# Mutating an antibody Fv against a molybdenum cofactor guanylyltransferase

The target is a probable molybdenum cofactor guanylyltransferase from Exiguobacterium, or one domain of it. The binding site consists mostly of loops, with several arginines beside a patch of nonpolar residues.

Target sequence: MIGIVLAGGRSRRFGSPKWQARYQGASFEERARQTLVSTTTAQWSVVPAGMVTDDYQLEDTFEWRGMGPLAGIVTVMRQKPDDWYAVCACDTPLLPSEVYERLALERDGRPVVAVADDRLHPLIALYPRSMLPRFEDALRRGERAVMPHVAAATIVTFDERDWFKNVNTPSEYAAVLRKEVD

Starting Fv: VH: EVQLVESGGGLVQPGRSLRLSCTASGFTFSDSYMSWVRQAPGKGLEWVAEIAIKSSDYHTEYAESVKGRFTISRDDSKSIVYLQMNSLRTEDTALYYCTRFIDYEKLEQYGEEEGDSVWGKGTTVTVSS VL: DIQMTQSPSSVSASVGDRVTITCRASQSIRYELNWYQQKPGKAPKLLIYAANTLQSGVPSRFSGSGSGTDFTLTISSLQPEDFASYFCQQDYSKILTFGGGTKVEME

In silico complex, binder last:
Amino acid sequence: MIGIVLAGGRSRRFGSPKWQARYQGASFEERARQTLVSTTTAQWSVVPAGMVTDDYQLEDTFEWRGMGPLAGIVTVMRQKPDDWYAVCACDTPLLPSEVYERLALERDGRPVVAVADDRLHPLIALYPRSMLPRFEDALRRGERAVMPHVAAATIVTFDERDWFKNVNTPSEYAAVLRKEVD
Amino acid sequence: EVQLVESGGGLVQPGRSLRLSCTASGFTFSDSYMSWVRQAPGKGLEWVAEIAIKSSDYHTEYAESVKGRFTISRDDSKSIVYLQMNSLRTEDTALYYCTRFIDYEKLEQYGEEEGDSVWGKGTTVTVSS
Amino acid sequence: DIQMTQSPSSVSASVGDRVTITCRASQSIRYELNWYQQKPGKAPKLLIYAANTLQSGVPSRFSGSGSGTDFTLTISSLQPEDFASYFCQQDYSKILTFGGGTKVEME
Repeated sequence: MIGIVLAGGRSRRFGSPKWQARYQGASFEERARQTLVSTTTAQWSVVPAGMVTDDYQLEDTFEWRGMGPLAGIVTVMRQKPDDWYAVCACDTPLLPSEVYERLALERDGRPVVAVADDRLHPLIALYPRSMLPRFEDALRRGERAVMPHVAAATIVTFDERDWFKNVNTPSEYAAVLRKEVD
Repeated sequence: EVQLVESGGGLVQPGRSLRLSCTASGFTFSDSYMSWVRQAPGKGLEWVAEIAIKSSDYHTEYAESVKGRFTISRDDSKSIVYLQMNSLRTEDTALYYCTRFIDYEKLEQYGEEEGDSVWGKGTTVTVSS
Repeated sequence: DIQMTQSPSSVSASVGDRVTITCRASQSIRYELNWYQQKPGKAPKLLIYAANTLQSGVPSRFSGSGSGTDFTLTISSLQPEDFASYFCQQDYSKILTFGGGTKVEME
């Protein structure tokens, strides 16, 4: 299974690139890659165009550049063939590898998606390569949302709400920094 | 159905105060940033203010033209955003829209009901002596 | 604040014409530009976000292009319902700004 870190998100409310923000000595991107290590054989980061600096980083394909997380998933699926892909966004820096270990146990041919606090997290999920044509068709129609593709997904529910804390603003970031231990 | 309804507009004299209200329905209000935009008669659109969510300590931003005079606030239990307008001037005369601007991340993850642009019909404020 | 310079301020056109509206930002905003349509007496309606992505339900005769500082909205074949005002708006900065608007009028 190949890991996908989505680092191309917009940062208007954060004020700087979120994927480069640091927590406990690592960037959000580095933490997301580490979270995927126990369940994947390789981890690829999709970063904003023109910001590739390392061998594990990719930018979106030319034809779908800037089309959000679905385009990022397709980019990795096209370039790095495997049967399954584990997806992690950079905005959940407290997410442990145990989440992906539990998701991996439930693979049955359908997407496997995490639910916490009654919220479905389509970017904390596993996607089979067989969905690639469906994703490409959606992008060709200009349909960028990920949620429509998980309607029939296998759901794994987590009681550990703090693991899924999003960090999208300076205030949320400061709150995470103040805790020092999670 | 996602909906925003403004109220509280009217005719006021310069130097007076007015409070606008906006009632939201059909989406997760407590997770959404909310804004006010105004349009003077025959003029373009001017962003006025924005208020964040609880996890961001309800942080506010203001256009320079209203800073120090206007206060945006919200009540998540009632799904209402407010605009308190003090020391009103004739140049504050406008149609005031309550709006949720497009949220790219929510739109790309969850779809239009949570991430799309939403505007009310507006409420008219006239500041005249 | 990021200034948004929109041109022309008005255009007279006939049904079937190709209409082009431009918007220039005072600094790079990458692709973080939106286009709105506003008909008389109505609230603005989002047409295009992220410079070139059509909002759901928007006819394919509308298209957006550009990145950085220069952006274009194109109506390939003007229809009677397209006579309206159009505004660009950047959402790159935490301080949001609109262009001055373009009124598309029947010739």

All structures and effects described here are computed, not measured. Numbering is sequential along each chain. Antibody residues are marked VH or VL, and unmarked residues belong to the target. Each mutant is compared with the parent sequence, meaning the best design up to that point.

## 1. VH D103R

VH D103, in CDR-H3, forms a salt bridge with R13. How would you describe the impact of VH D103R on binding?

Strongly negative, by prediction. The mutant cannot be reliably placed on the target, probably because the new arginine repels R13.

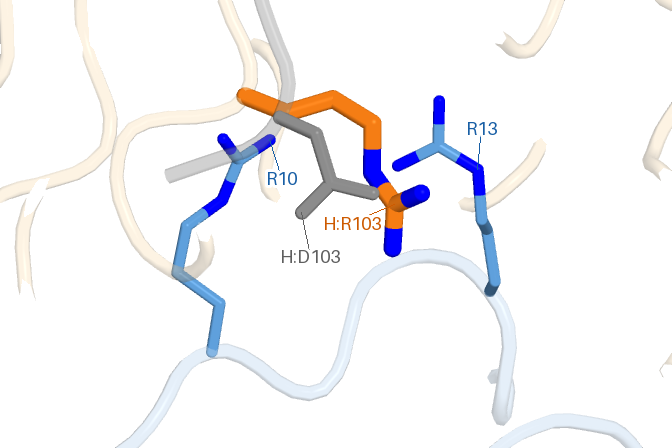
VH D103R near R10 and R13, with the old side chain gray, the new one orange and target residues blue. Each close-up shows one of several predicted models, with close polar atoms joined by dashes; the description keeps to bonds found in a majority of the models.

## 2. VH E105N

VH E105, in CDR-H3, pairs with K18 but lies near the target's negatively charged D91. If I introduce VH E105N, what happens to binding?

Predicted binding stays about level, and the parent sequence stands. Asparagine hydrogen-bonds to the R10 backbone, while VH E50 gains a salt bridge to R13 and VH Y110 a hydrogen bond to the L120 backbone. These gains, with less repulsion, may offset losing K18.

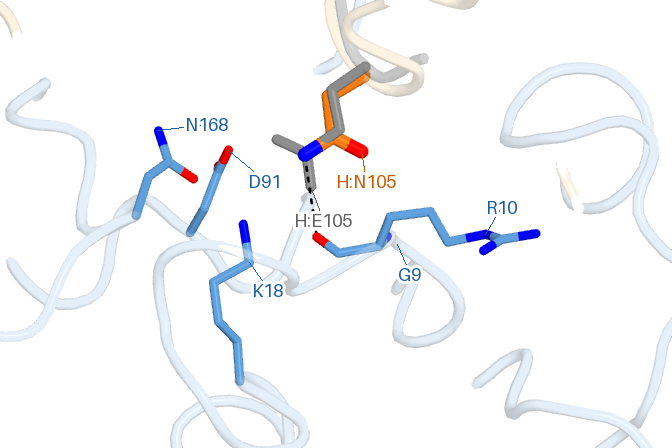
VH E105N among R10, K18 and the target's D91.

## 3. VH Q109W

VH Q109, in CDR-H3, rests against L123 and shares a backbone hydrogen bond with M147. Is VH Q109W expected to enhance or reduce affinity?

It is expected to reduce it greatly. No dependable binding arrangement emerges, suggesting that tryptophan is too bulky where the backbones meet.

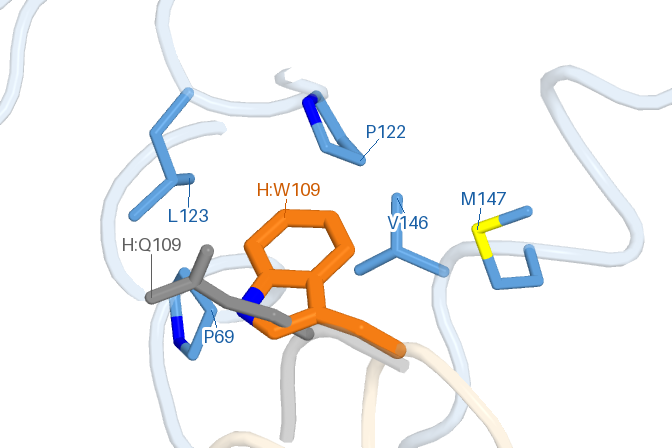
VH Q109W beside L123, V146 and M147.

## 4. VH Q109F

What is the impact of VH Q109F, which replaces that same glutamine beside L123 and M147?

The predicted impact is negative. Both contacts survive and VL D91 gains a salt bridge to R10, but VH S56 loses its hold on T169. Fitting even this smaller ring may shift the antibody.

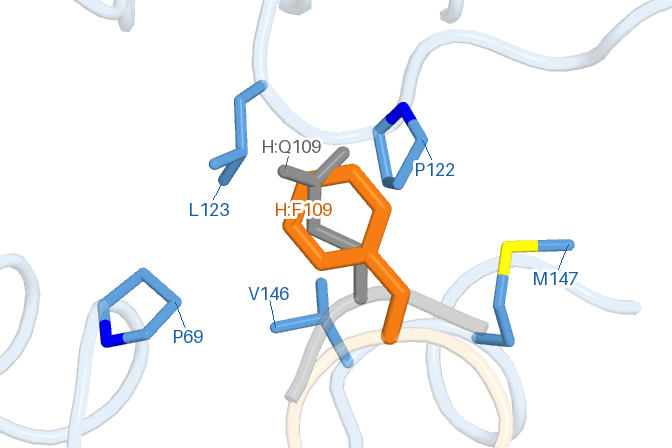
VH Q109F beside L123, V146 and M147.

## 5. VH L107V

VH L107, in CDR-H3, only grazes A145. What happens if I introduce VH L107V?

Predicted binding increases, and this mutant becomes the parent sequence. Valine also just grazes A145, so direct contact does not explain the gain. However, VH E105 and VH Y110 now hydrogen-bond to the backbones of R10 and L120, respectively, suggesting that the loop seats better.

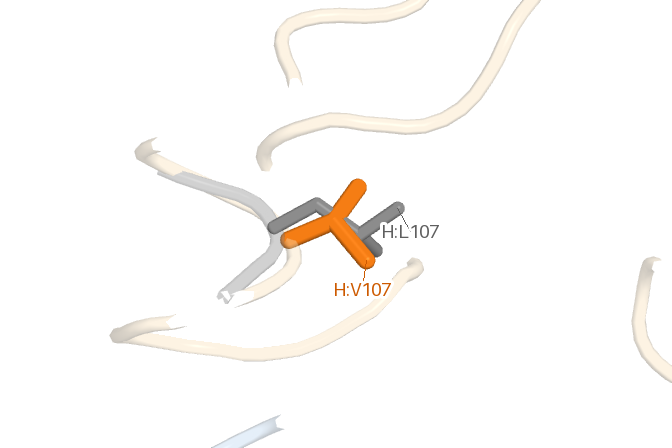
VH L107V, with no target residue near enough to draw.

## 6. VL T53Q

VL T53, in CDR-L2, lies against R144 and hydrogen-bonds to it. Should VL T53Q enhance or reduce affinity?

It is expected to do neither, and is not kept. Glutamine makes the same contacts, so either polar side chain seems adequate.

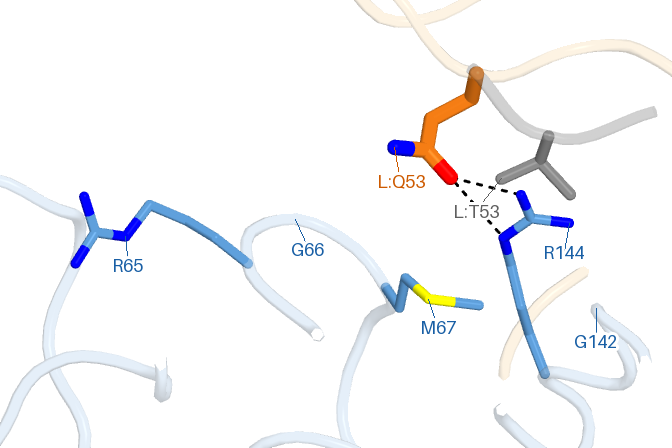
VL T53Q near M67, G142 and R144.

## 7. VH E105W

VH E105 now bonds with both K18 and the R10 backbone, still near the target's D91. How would you describe the impact of VH E105W?

Negative, according to the prediction. Tryptophan touches G9, P69, A89 and L123 and hydrogen-bonds to the target's D91, while VH E50 gains a bridge to R13. Yet glutamate's bonds disappear, as do hydrogen bonds from VH D57 and VH Y110. Since asparagine is tolerated, bulk is a likelier culprit than lost charge.

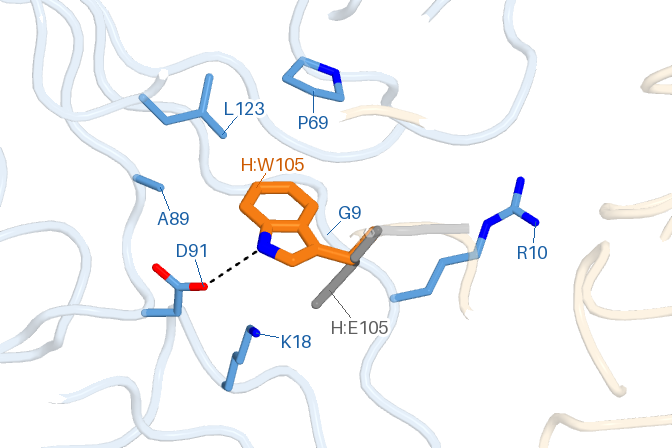
VH E105W among G9, K18, P69, A89, L123 and the target's D91.

## 8. VL E32I

VL E32, in CDR-L1, forms a salt bridge with R10. Suppose I introduce VL E32I: what happens to binding?

Modelled binding decreases. Isoleucine leans on R12, and salt bridges appear elsewhere to R12 and R13, but CDR-H2 loses contacts with T169 and S171. The acid may help orient the Fv.

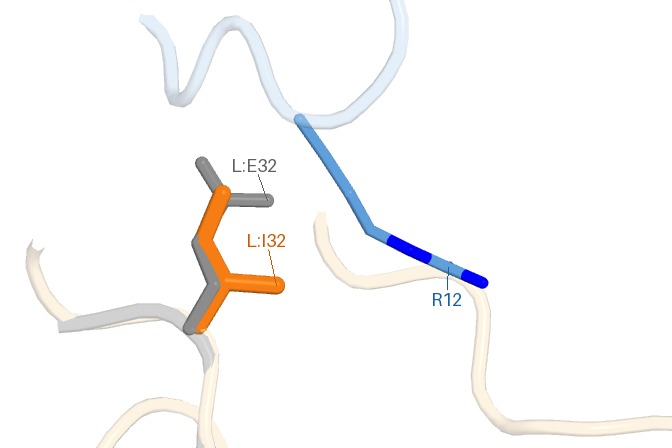
VL E32I beside R12, with the old binder laid onto the new pose.

## 9. VH G111P

VH G111, in CDR-H3, brushes A145. Is VH G111P expected to be affinity-enhancing or affinity-reducing?

It is expected to be reducing. Proline finds no lasting contact, VH E105 and VL E32 lose their bonds to R10, and VH Y110 loses its bond to L120. Proline's restricted backbone probably reshapes the loop.

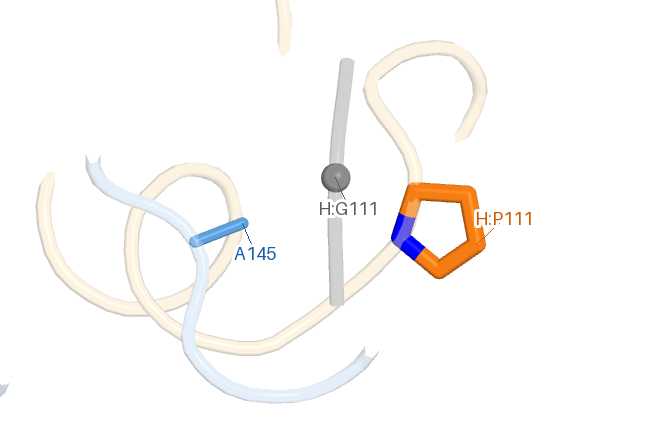
VH G111P beside A145.

## 10. VL S93T

VL S93, in CDR-L3, makes only glancing contact with R12. What impact does VL S93T have?

Negligible, as computed, so serine stays. Threonine is just as loosely engaged with R12, and its extra methyl group apparently adds little.

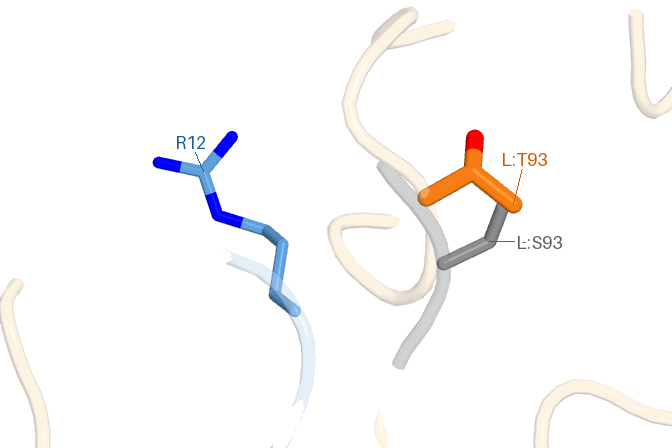
VL S93T beside R12.

## 11. VH D103Y

If I introduce VH D103Y, replacing the aspartate paired with R13, what happens to binding?

Predicted binding falls sharply, leaving no trustworthy model of the complex. Tyrosine cannot form the salt bridge, and its ring may crowd the site.

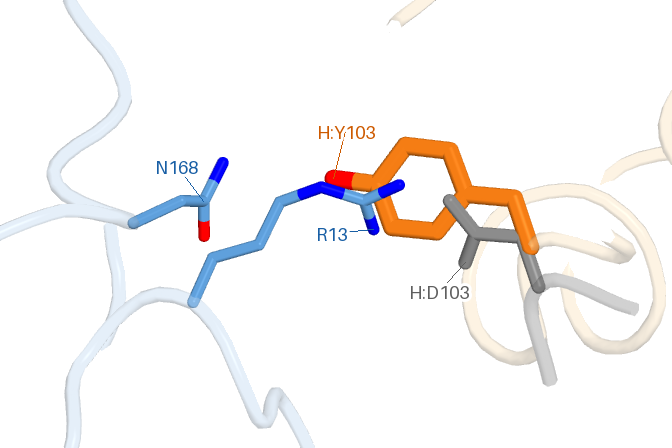
VH D103Y near R13 and N168.

## 12. VH E50W

VH E50, in CDR-H2, forms a salt bridge with R12. Would VH E50W enhance or reduce affinity?

A large reduction is expected. The antibody's placement becomes uncertain, plausibly because a large neutral ring takes the place of the arginine's charge partner.

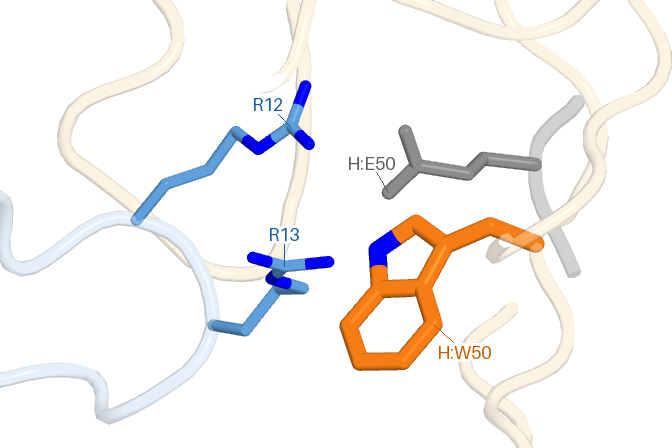
VH E50W near R12 and R13.

## 13. VH G111I

How would you describe the impact of VH G111I, at the glycine that skims A145?

Strongly negative, the prediction suggests. Isoleucine scarcely reaches M147, VH E105 and VL E32 lose their bonds to R10, and VH E108 leaves G68. As with proline, the loop may be unable to hold a shape that glycine allows.

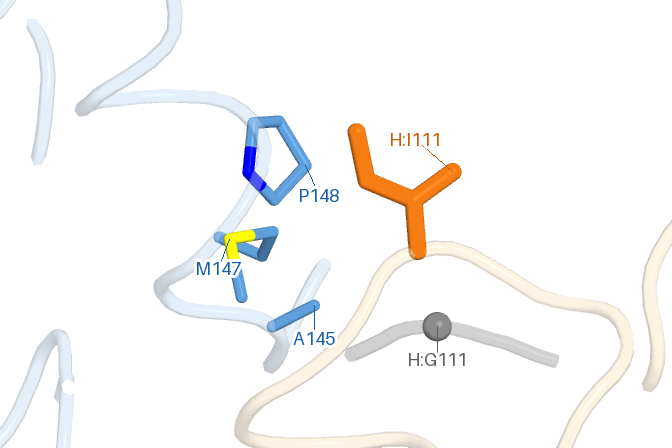
VH G111I near A145, M147 and P148.

## 14. VH Y104L

VH Y104, in CDR-H3, lies against R10. What happens to binding if I introduce VH Y104L?

Predicted binding increases, and the mutation joins VH L107V in the parent sequence. Leucine also lies against R10, so the contacts leave the gain unexplained. It may fit arginine's nonpolar stem more comfortably.

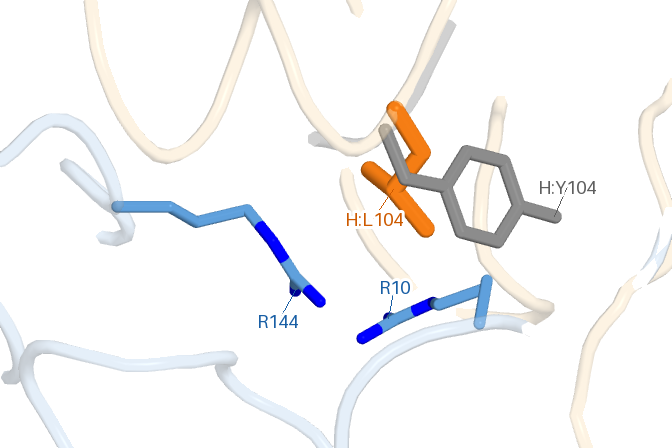
VH Y104L near R10 and R144.

## 15. VH E50D

VH E50D shortens the acid paired with R12. Is it expected to enhance or reduce affinity?

It is expected to reduce it. The salt bridge persists, but framework residue VL Y49 loses contact with R144. Reaching R12 with a shorter side chain may pull the Fv out of position.

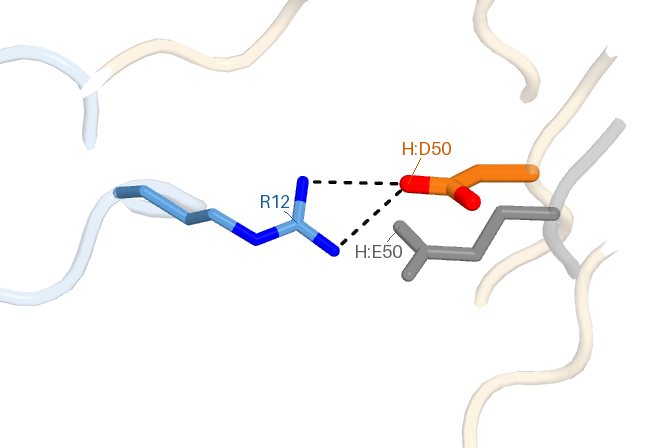
VH E50D beside R12.

## 16. VH D103I

What is the impact of VH D103I, which makes the acidic partner of R13 nonpolar?

Negative, as modelled. Isoleucine hardly meets R13, VH E105 loses its bonds to R10 and K18, and VH D31 loses a salt bridge to R119. Aspartate probably anchors the loop, though isoleucine seems less disruptive than arginine or tyrosine.

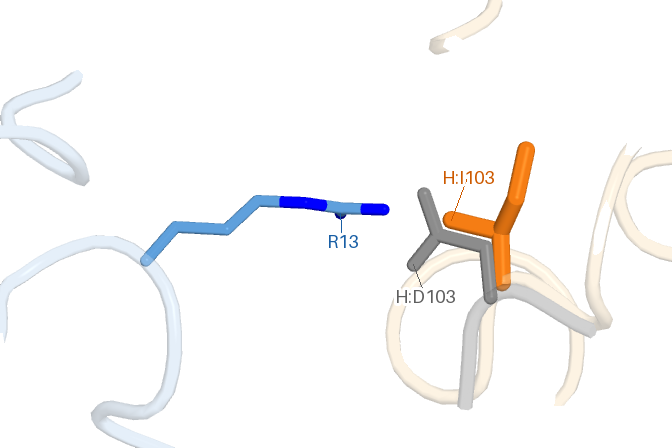
VH D103I beside R13.

## 17. VL Y31E

VL Y31, in CDR-L1, rests on G66. If I introduce VL Y31E, what happens to binding?

Predicted binding stays put, and tyrosine is retained. Glutamate only skims R65 and G66, and VL Y49 loses contact with R144. Position VL 31 appears to contribute little.

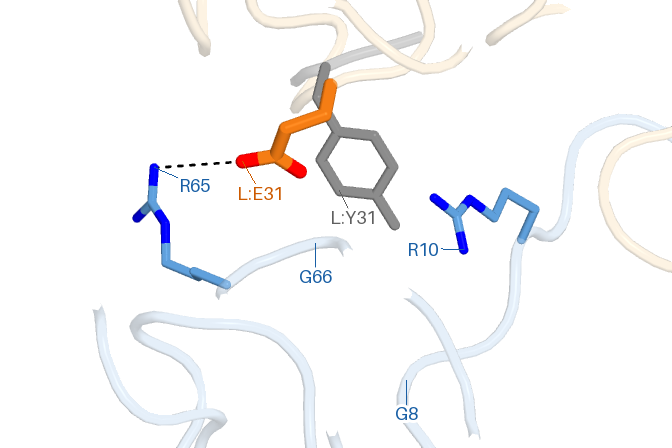
VL Y31E near R10, R65 and G66.

## What does this target want from a binder?

The best design carries VH Y104L + VH L107V. It is predicted to bind far better than the start, with moderate confidence in the modelled interface.

Final Fv: VH: EVQLVESGGGLVQPGRSLRLSCTASGFTFSDSYMSWVRQAPGKGLEWVAEIAIKSSDYHTEYAESVKGRFTISRDDSKSIVYLQMNSLRTEDTALYYCTRFIDLEKVEQYGEEEGDSVWGKGTTVTVSS VL: DIQMTQSPSSVSASVGDRVTITCRASQSIRYELNWYQQKPGKAPKLLIYAANTLQSGVPSRFSGSGSGTDFTLTISSLQPEDFASYFCQQDYSKILTFGGGTKVEME

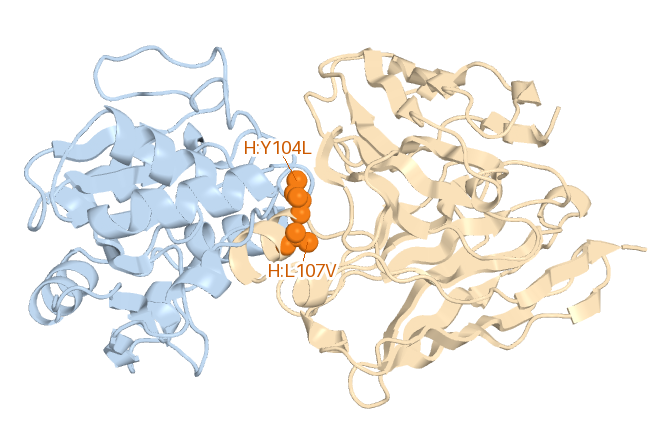
The final complex, with the target pale blue, the binder pale orange and side chains that differ from the start as orange spheres.

The predictions favor acids facing the target's arginines, especially aspartate at VH 103 for R13 and glutamate at VH 50 for R12, where length seems to matter too. Glutamate also outperforms isoleucine at VL 32, although its salt bridge is not among the final contacts.

Within CDR-H3, they favor leucine at VH 104, valine at VH 107, glycine at VH 111, and a polar residue such as glutamate or asparagine at VH 105. VH E108, VH Q109 and VH Y110 cover the nonpolar patch around P69, P122, L123 and M147, while VH S55 and VH S56 hydrogen-bond to E172 and T169. Of those five, only VH Q109 is tested here.

The mutations tried at VL 31, VL 53 and VL 93 make little predicted difference. The predictions argue against removing the key acids, placing large aromatic rings at VH 50, VH 103, VH 105 or VH 109, and constraining the backbone at VH 111.